# Mutating a nanobody against a cyanobacterial acyl carrier protein

The starting design is a nanobody that rests its binding loops, CDR1 to CDR3, and part of its framework against the helices and loops of an acyl carrier protein from Cyanobacteriota.

Target sequence: MWRELNNAVLNLRTYADLSPDLGVRRRIHQGWRSRPERSLDDWYRSFWQPMSVSQDLSAFVYQQMEVYSGLPFAKVIPADRLTEDLQLPVVCWFDWECDLCEDFHDRFGIEIRDRLDISMLRTVRDLVIFLNQQL

Starting nanobody: QVQLVESGGGSVQAGGSLRLSCAASGVTGIILQMGWFRQAPGKQREFVAAINGRFGSTYYADSVKGRFTITRDNAKNTMYLQMDSLKPEDTAVYYCNARIAESPFSRGKYWGQGTQVTVSS

Backbone model:
């Protein structure tokens, strides 16, 4: 009884400490309310097609980064910084980089776990270019 | 334990329709995403469609855009794939999947056992 109650309380605090910060997500949403929205196709044509990035790769980033971060990627631009602007360490589920590698493998058949280092990538552009180079 | 069970596969003539279902059971956390992949004999598994668990946003492979529609029934924890205007190249085993966060420490990607779709000329 006491151990079960204490475990439940510890689990709630642990979830809160390691879970995505919903307040930060909300503040980013609010701060971006005046940003233009781009459909997945417009996002590709505007930012990635001129750089010869794969359309499937563009779609993958748009789609999966929304899942991990809870942020509307329709409003994200290539110059947005992963830590300072998107605040990925705070808004993403714990260890989201492992999810990225798994989903990349499921989508493209390519293992990147030993090549991906998020700390070496500063912007959304850096992330997209790195992932495209693995194709 | 999480289990994904597909149903609705079968044989159909080209131009026909099928509706696949994926029922999720044993879910104790948050479904972040559900989706469909397919694999034809001798080919690499390929993405078909996905739906975001939070936003409900849908995504499709180019090869199925305009013909396939993914939807979700939150009350039943069930995802559907309506497949219209089917072509012989749609013939494959279709797998549903889901990414589920059971806790801050535990996220997993789960797969169903697959359902066969065969489209005859």
């Amino acid at each position: 009884m006491w151990r079960e109650l204490n475990n439940a309380v510890l689990n709630l605090r642990t979830y809160a400490d390691l879970s995505p910060d919903l307040g930060v997500r909300r503040r980013i949403h609010q701060g971006w309310r005046s940003r233009p929205e781009r459909s997945l196709d417009d996002w590709y044509r505007s930012f990635w097609q001129p750089m010869s990035v794969s359309q499937d790769l563009s779609a993958f980033v748009y789609q999966q980064m929304e899942v991990y971060s809870g942020l509307p990627f329709a409003k994200v631009i290539p110059a947005d910084r992963l830590t300072e602007d998107l605040q990925l360490p705070v808004v993403c589920w714990f260890d989201w980089e492992c999810d990225l590698c798994e989903d990349f493998h499921d989508r493209f058949g390519i293992e990147i776990r030993d090549r991906l280092d998020i700390s070496m990538l500063r912007t959304v552009r850096d992330l997209v270019i790195f992932l495209n180079q693995q194709l | 334990q999480v289990q994904l069970v597909e149903s609705g596969g079968g044989s159909v003539q080209a131009g026909g329709s099928l509706r696949l279902s994926c029922a999720a059971s044993g879910v104790t956390g948050i479904i972040l995403q559900m989706g469909w992949f397919r694999q034809a004999p001798g080919k690499q598994r390929e993405f078909v469609a996905a739906i975001n668990g939070r936003f409900g946003s849908t995504y499709y492979a180019d090869s199925v855009k305009g013909r396939f529609t993914i939807t979700r029934d939150n009350a039943k924890n069930t995802m559907y794939l309506q497949m219209d205007s089917l072509k012989p190249e749609d013939t494959a085993v279709y797998y549903c999947n889901a990414r589920i966060a059971e806790s801050p420490f535990s996220r997993g990607k789960y797969w169903g056992q697959g359902t066969q779709v065969t489209v005859s000329s």

The nanobody's CDR3 lies against the target's Tyr15 and Trp93 and brings positive charges to an acidic patch formed by target Asp99, Glu102, Asp103 and Asp106. CDR1 and CDR2 meet the target helix that carries Gln63, Gln64 and Val67. Numbering is sequential along each chain and follows no antibody scheme. All structures and binding effects here are computed, and none is an experimental measurement.

1. What happens with isoleucine in place of the nanobody's Gly53 and alanine in place of Pro104? Prediction: the mutant binds far worse than the starting design. Gly53 has no steady target contact, while Pro104 rests on target Tyr15. The mutant has no reliable placement on the target. Glycine and proline both shape loops, so either mutation might disturb the backbone.

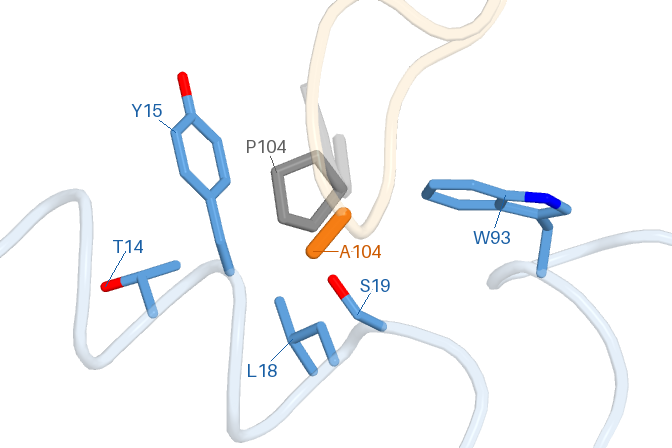
Alanine (orange) in place of Pro104 (gray), overlaid on the earlier pose near target Tyr15 and Leu18 (blue). Here and below, any dashes link polar atoms that lie close in one sampled model; a bond that most other predictions lack is treated as absent in the text.

2. How does arginine fare in place of the nanobody's Tyr59? Prediction: binding is much worse. The tyrosine lies against target Leu40, Tyr62 and Gln63, and with arginine no clear binding position emerges. A flexible, charged side chain probably substitutes poorly for a ring on this partly hydrophobic surface.

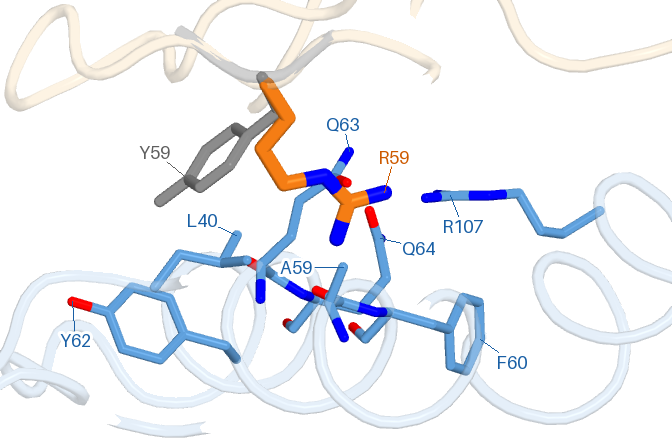
Arginine in place of Tyr59, overlaid on the earlier pose beside target Leu40, Tyr62 and Gln63.

3. What about leucine in place of the nanobody's Gln33, with tyrosine in place of Phe105? Prediction: this pair binds far worse. Gln33 hydrogen bonds to target Gln64, and Phe105 touches target Leu18. Leucine cannot make that bond, and tyrosine adds a polar hydroxyl near a hydrophobic contact. Either could explain why the mutant's placement is uncertain.

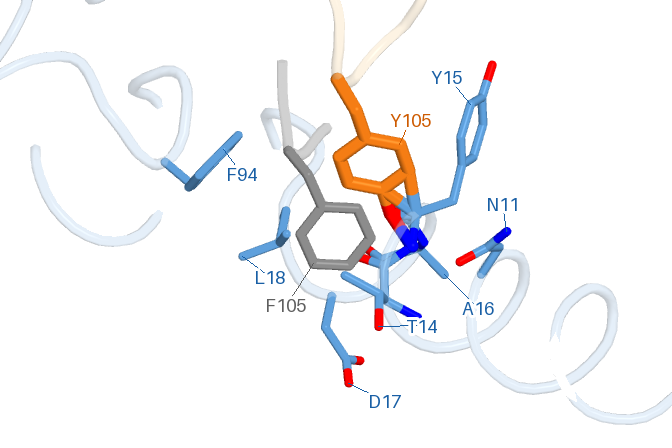
Tyrosine in place of Phe105, near target Thr14, Tyr15 and Leu18.

4. What comes of phenylalanine in place of Ala101 and tryptophan in place of Pro104, both in CDR3? Prediction: much worse binding. The original, compact residues meet target Trp93 and Tyr15 respectively. The large rings may not fit there, though the mutant gives no dependable structure to check.

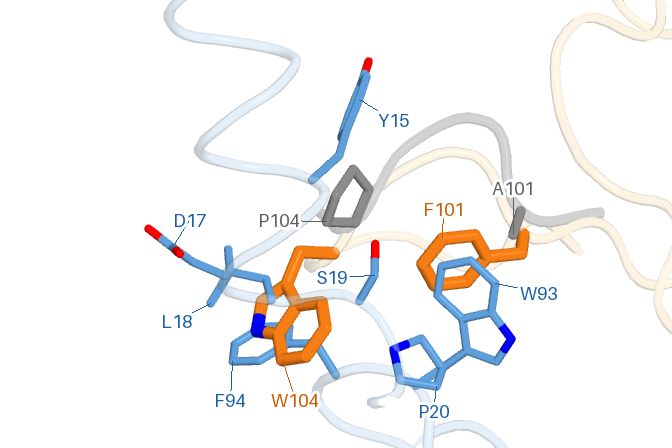
Phenylalanine in place of Ala101 and tryptophan in place of Pro104, overlaid on the earlier pose near target Tyr15 and Trp93.

5. What does leucine in place of the nanobody's Gln33 do alone? Prediction: it binds far worse. Glutamine touches target Val67 while bonding to Gln64, and the mutant finds no convincing fit. Leucine is similar in size, which suggests that the polar amide is what matters.

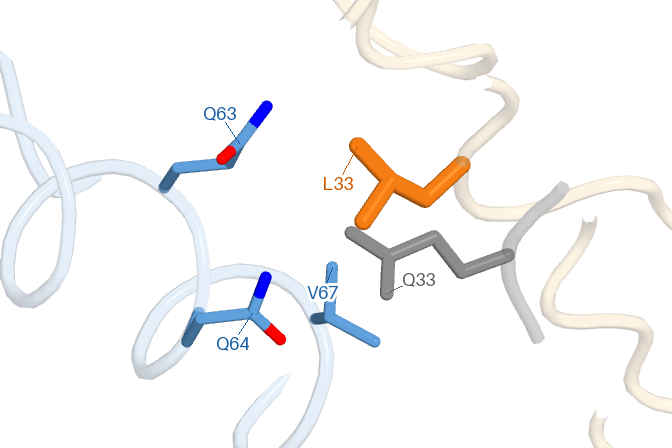
Leucine in place of Gln33, beside target Gln63, Gln64 and Val67.

6. How does the nanobody respond to phenylalanine in place of Leu32 and tryptophan in place of Phe55? Prediction: the mutant binds much worse. Leu32 leans on target Trp93, and Phe55 on target Glu66, Gly70 and Leu71. Both replacements are bulkier, so crowding is plausible, but the new contacts are too uncertain to say where.

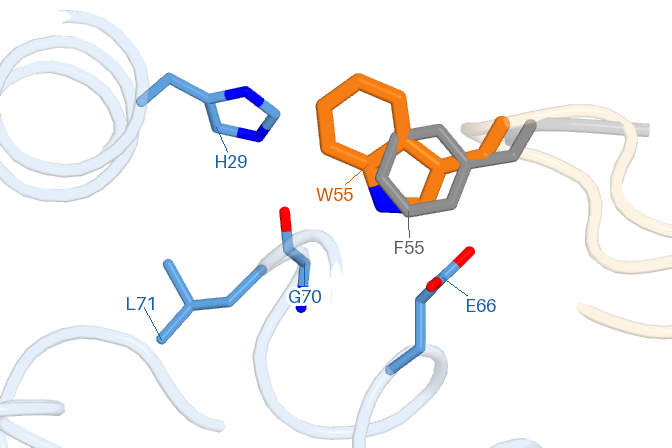
Tryptophan in place of Phe55, near target Glu66, Gly70 and Leu71.

7. What if the nanobody has lysine in place of Tyr59 and threonine in place of Ser103? Prediction: binding is far worse. Ser103 only grazes target Trp93, whereas Tyr59 covers target Leu40, Tyr62 and Gln63. The mutant cannot be placed reliably. The arginine result casts suspicion on lysine, although threonine may contribute.

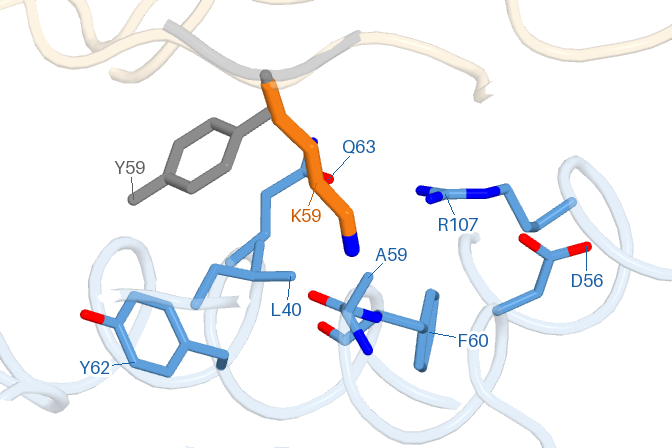
Lysine in place of Tyr59, overlaid on the earlier pose beside target Leu40, Tyr62 and Gln63.

8. What follows from alanine in place of Arg99 and arginine in place of Phe105 in CDR3? Prediction: the nanobody binds far worse. Its Arg99 forms salt bridges with target Asp99, Glu102 and Asp103, which alanine cannot do, and the ring that meets target Leu18 becomes a charged chain. No clear pose remains, and either change could be responsible.

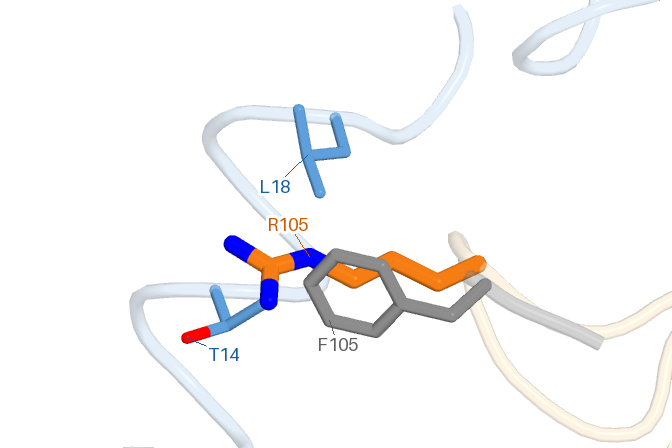
Arginine in place of Phe105, near target Thr14 and Leu18.

9. What is the effect of valine in place of Ile30 in CDR1? Prediction: this mutant binds worse. Neither side chain keeps a steady contact with the target, so the contacts do not explain the loss. The starting design is still the best design so far.

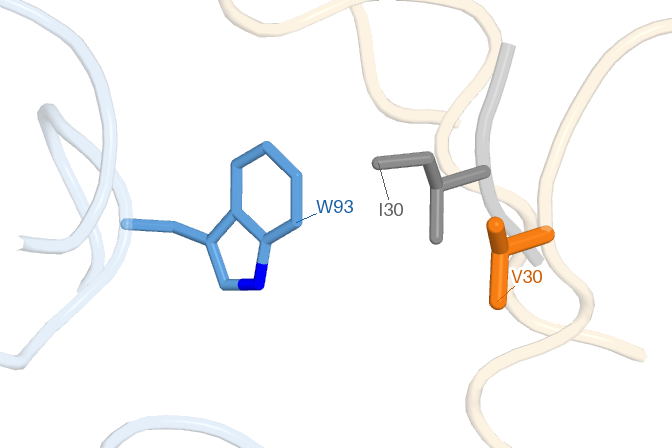
Valine in place of Ile30, shown with target Trp93.

10. What about threonine in place of the nanobody's Phe55, with valine in place of Pro104? Prediction: the pair binds better. Thr55 only brushes target Glu66, giving up the ring's packing against Glu66, Gly70 and Leu71, while Val104 rests on target Tyr15 as proline does. These contacts offer no obvious reason for the gain, and neither mutation can be credited alone. Both are carried forward.

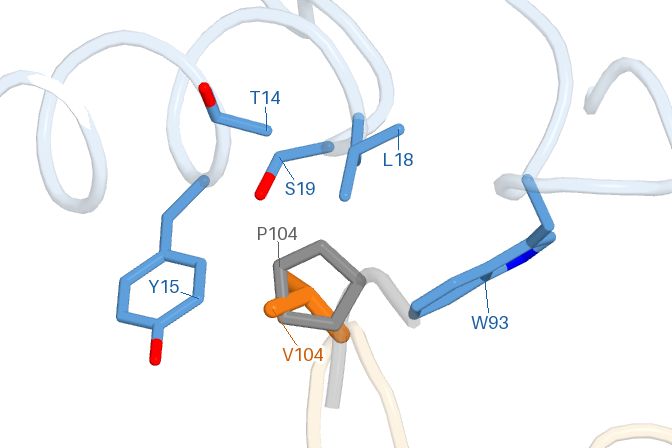
Valine in place of Pro104, near target Tyr15, Leu18 and Trp93.

11. How does glutamine fare in place of the nanobody's Arg99? Prediction: it binds much worse than the best design so far. Glutamine can hydrogen bond but cannot replace the salt bridges to target Asp99, Glu102 and Asp103, and the mutant's placement becomes uncertain. Positive charge appears to be what this patch needs.

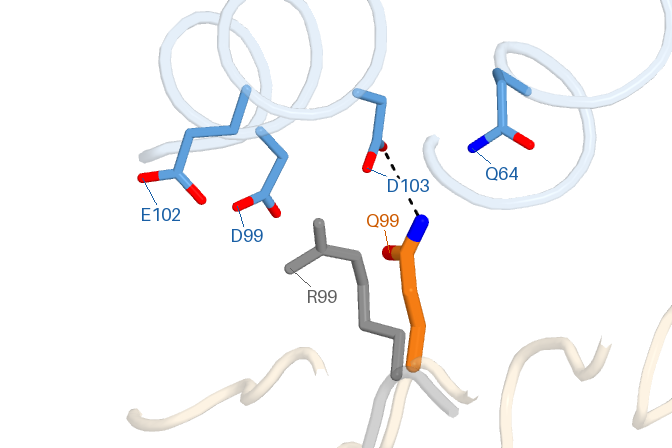
Glutamine in place of Arg99, beside target Asp99, Glu102 and Asp103.

12. What happens with lysine in place of Leu32 in CDR1? Prediction: far worse binding. Leucine gives target Trp93 a hydrophobic partner, while the lysine mutant has no dependable pose. The cost of partly burying a charge is a possible cause.

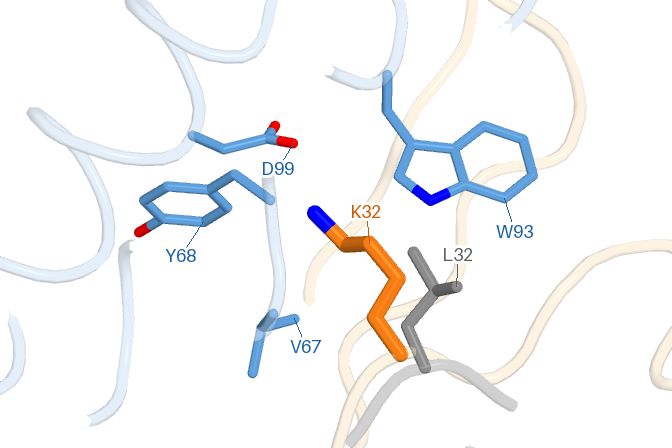
Lysine in place of Leu32, overlaid on the earlier pose near target Val67 and Trp93.

13. What does arginine in place of Tyr59 do now that the nanobody carries Thr55 and Val104? Prediction: it again binds far worse. Here the tyrosine sits against target Tyr62 and Gln63, and the mutant yields no convincing fit. The same result in both backgrounds suggests that this site prefers a ring to a positive charge.

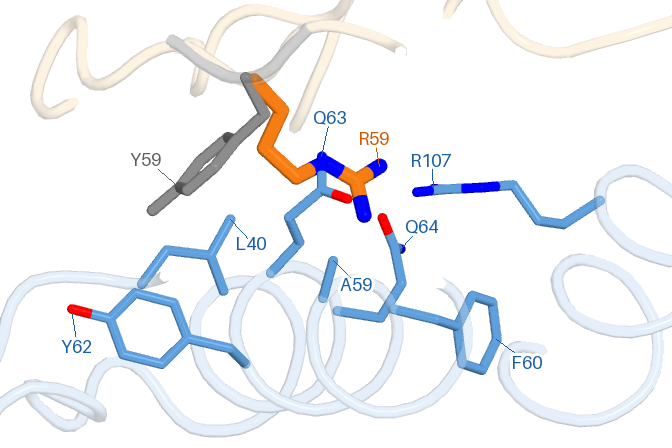
Arginine in place of Tyr59, overlaid on the earlier pose near target Tyr62 and Gln63.

14. What if the nanobody takes leucine in place of Gln33 and proline in place of Val104? Prediction: the mutant binds much worse. Leu33 still touches target Val67 but loses the hydrogen bond to Gln64. Proline keeps the contact with target Tyr15, while the nanobody's Arg54 leaves target Gly70. Since Leu33 is harmful alone in mutant 5, the missing bond is the likeliest cause.

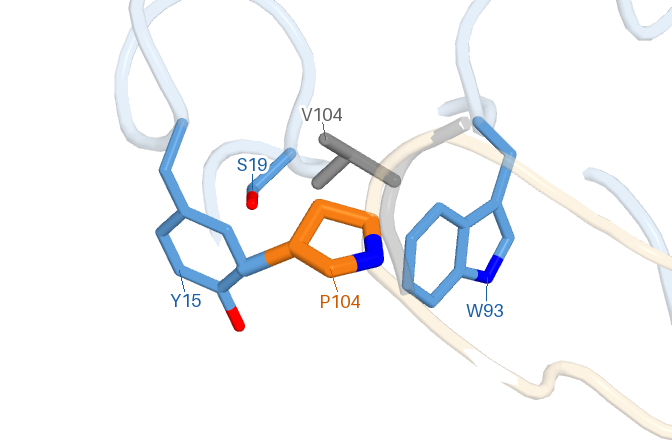
Proline in place of Val104, near target Tyr15, Ser19 and Trp93.

15. What if the nanobody takes leucine in place of Ala50 and proline in place of Val104? Prediction: binding is better. Alanine scarcely reaches target Gln63, whereas leucine packs against it, perhaps filling a gap. Pro104 meets target Leu18 as well as Tyr15, and the nanobody's Phe105 gains a contact with target Thr14. Either mutation could contribute, and both join Thr55 in the best design so far.

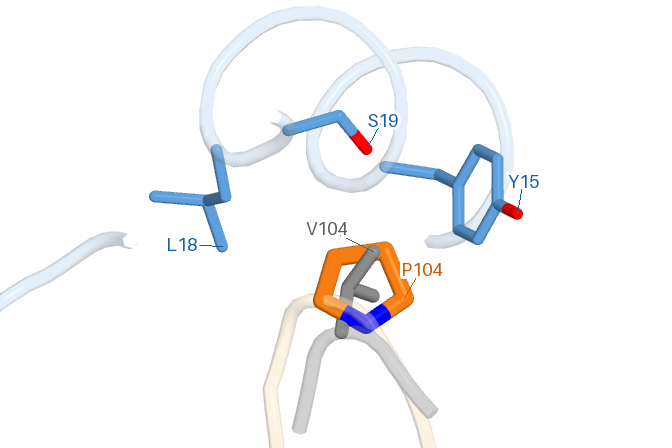
Proline in place of Val104, near target Tyr15, Leu18 and Ser19.

16. What comes of phenylalanine in place of the nanobody's Thr55? Prediction: the mutant binds better, and it is carried forward. Where threonine skims target Glu66, the ring lies against Glu66, Leu71 and Pro72. The nanobody's Asn52 gains packing and a hydrogen bond to the backbone at target Gln63, and its Leu32 reaches target Val67. These gains seem to outweigh the nanobody's Arg54 leaving target Gly70 and its Tyr59 leaving target Tyr62 and Gln63.

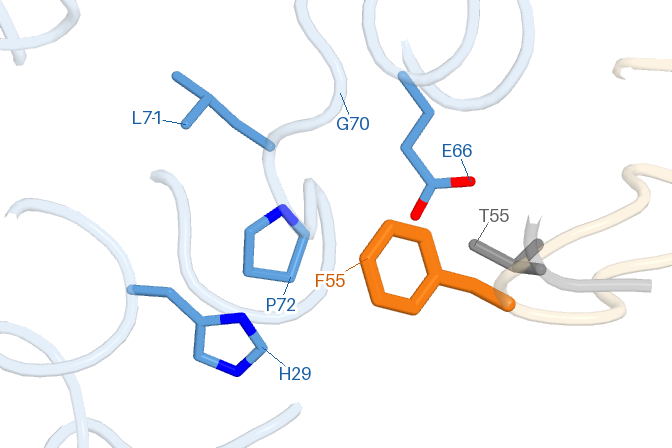
Phenylalanine in place of Thr55, beside target Glu66, Leu71 and Pro72.

17. How does tyrosine fare in place of the nanobody's Phe55? Prediction: it binds about the same. The ring keeps target Glu66 and Pro72 but loses Leu71, and the nanobody's Arg107 loses a hydrogen bond to the backbone of target Asp95. The hydroxyl seems tolerated without adding anything, so Phe55 stays.

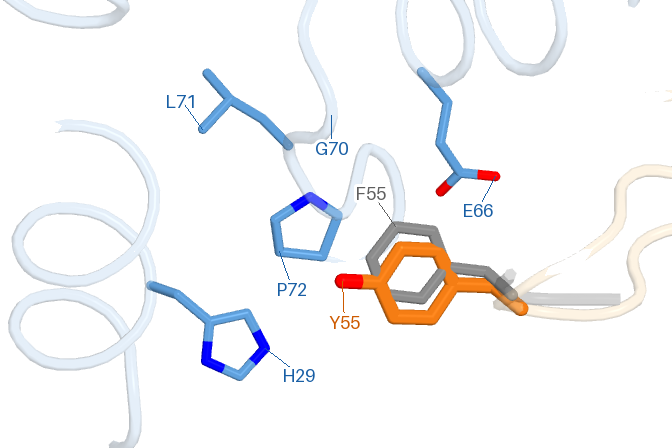
Tyrosine in place of Phe55, beside target Glu66, Leu71 and Pro72.

The best design overall is mutant 16: QVQLVESGGGSVQAGGSLRLSCAASGVTGIILQMGWFRQAPGKQREFVALINGRFGSTYYADSVKGRFTITRDNAKNTMYLQMDSLKPEDTAVYYCNARIAESPFSRGKYWGQGTQVTVSS

Positions 55 and 104 have returned to their original residues, leaving leucine in place of Ala50 as the only difference from the start. That isolates its effect: with this mutation alone, the nanobody is predicted to bind far better, with a confidently modelled interface.

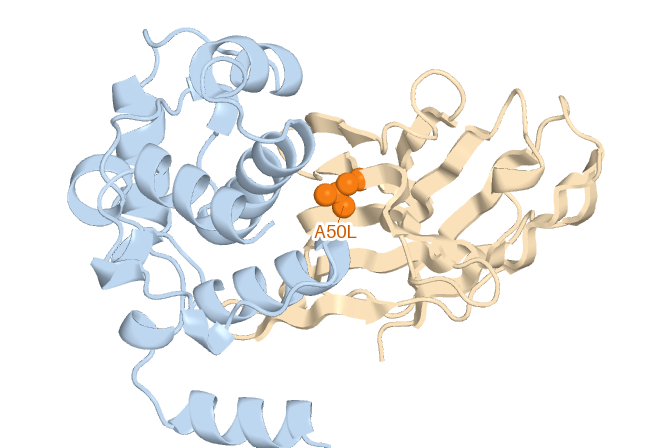
The final complex, with the target pale blue, the nanobody pale orange and its changed side chain, Leu50, as orange spheres.

Along the target helix that carries Gln63, the predictions favor close packing combined with hydrogen bonds. That means leucine at nanobody position 50 against target Gln63, glutamine at 33 bonding to target Gln64, and a hydrophobic leucine at 32 on target Val67. The nanobody's Asn52 and Ser57 also bond to Gln63, though neither is tested by mutation. With Leu50 present, position 55 does well with phenylalanine or tyrosine. Position 59 favors its tyrosine, which ends up on target Leu40, Gln55 and Ala59 and hydrogen bonds to Asp56.

Opposite the acidic patch, the predictions favor positive charge from the nanobody's Arg99, supported by its untested Arg107 and Lys109. Near target Tyr15, both proline and valine at nanobody position 104 appear in improved designs.

The clearest things to avoid in the nanobody are removing the charge at 99, replacing the amide at 33 with leucine, and putting a positive charge at 32 or 59. Bulkier rings at 32, 55, 101 and 104 also look unfavorable, although that evidence comes only from paired mutations.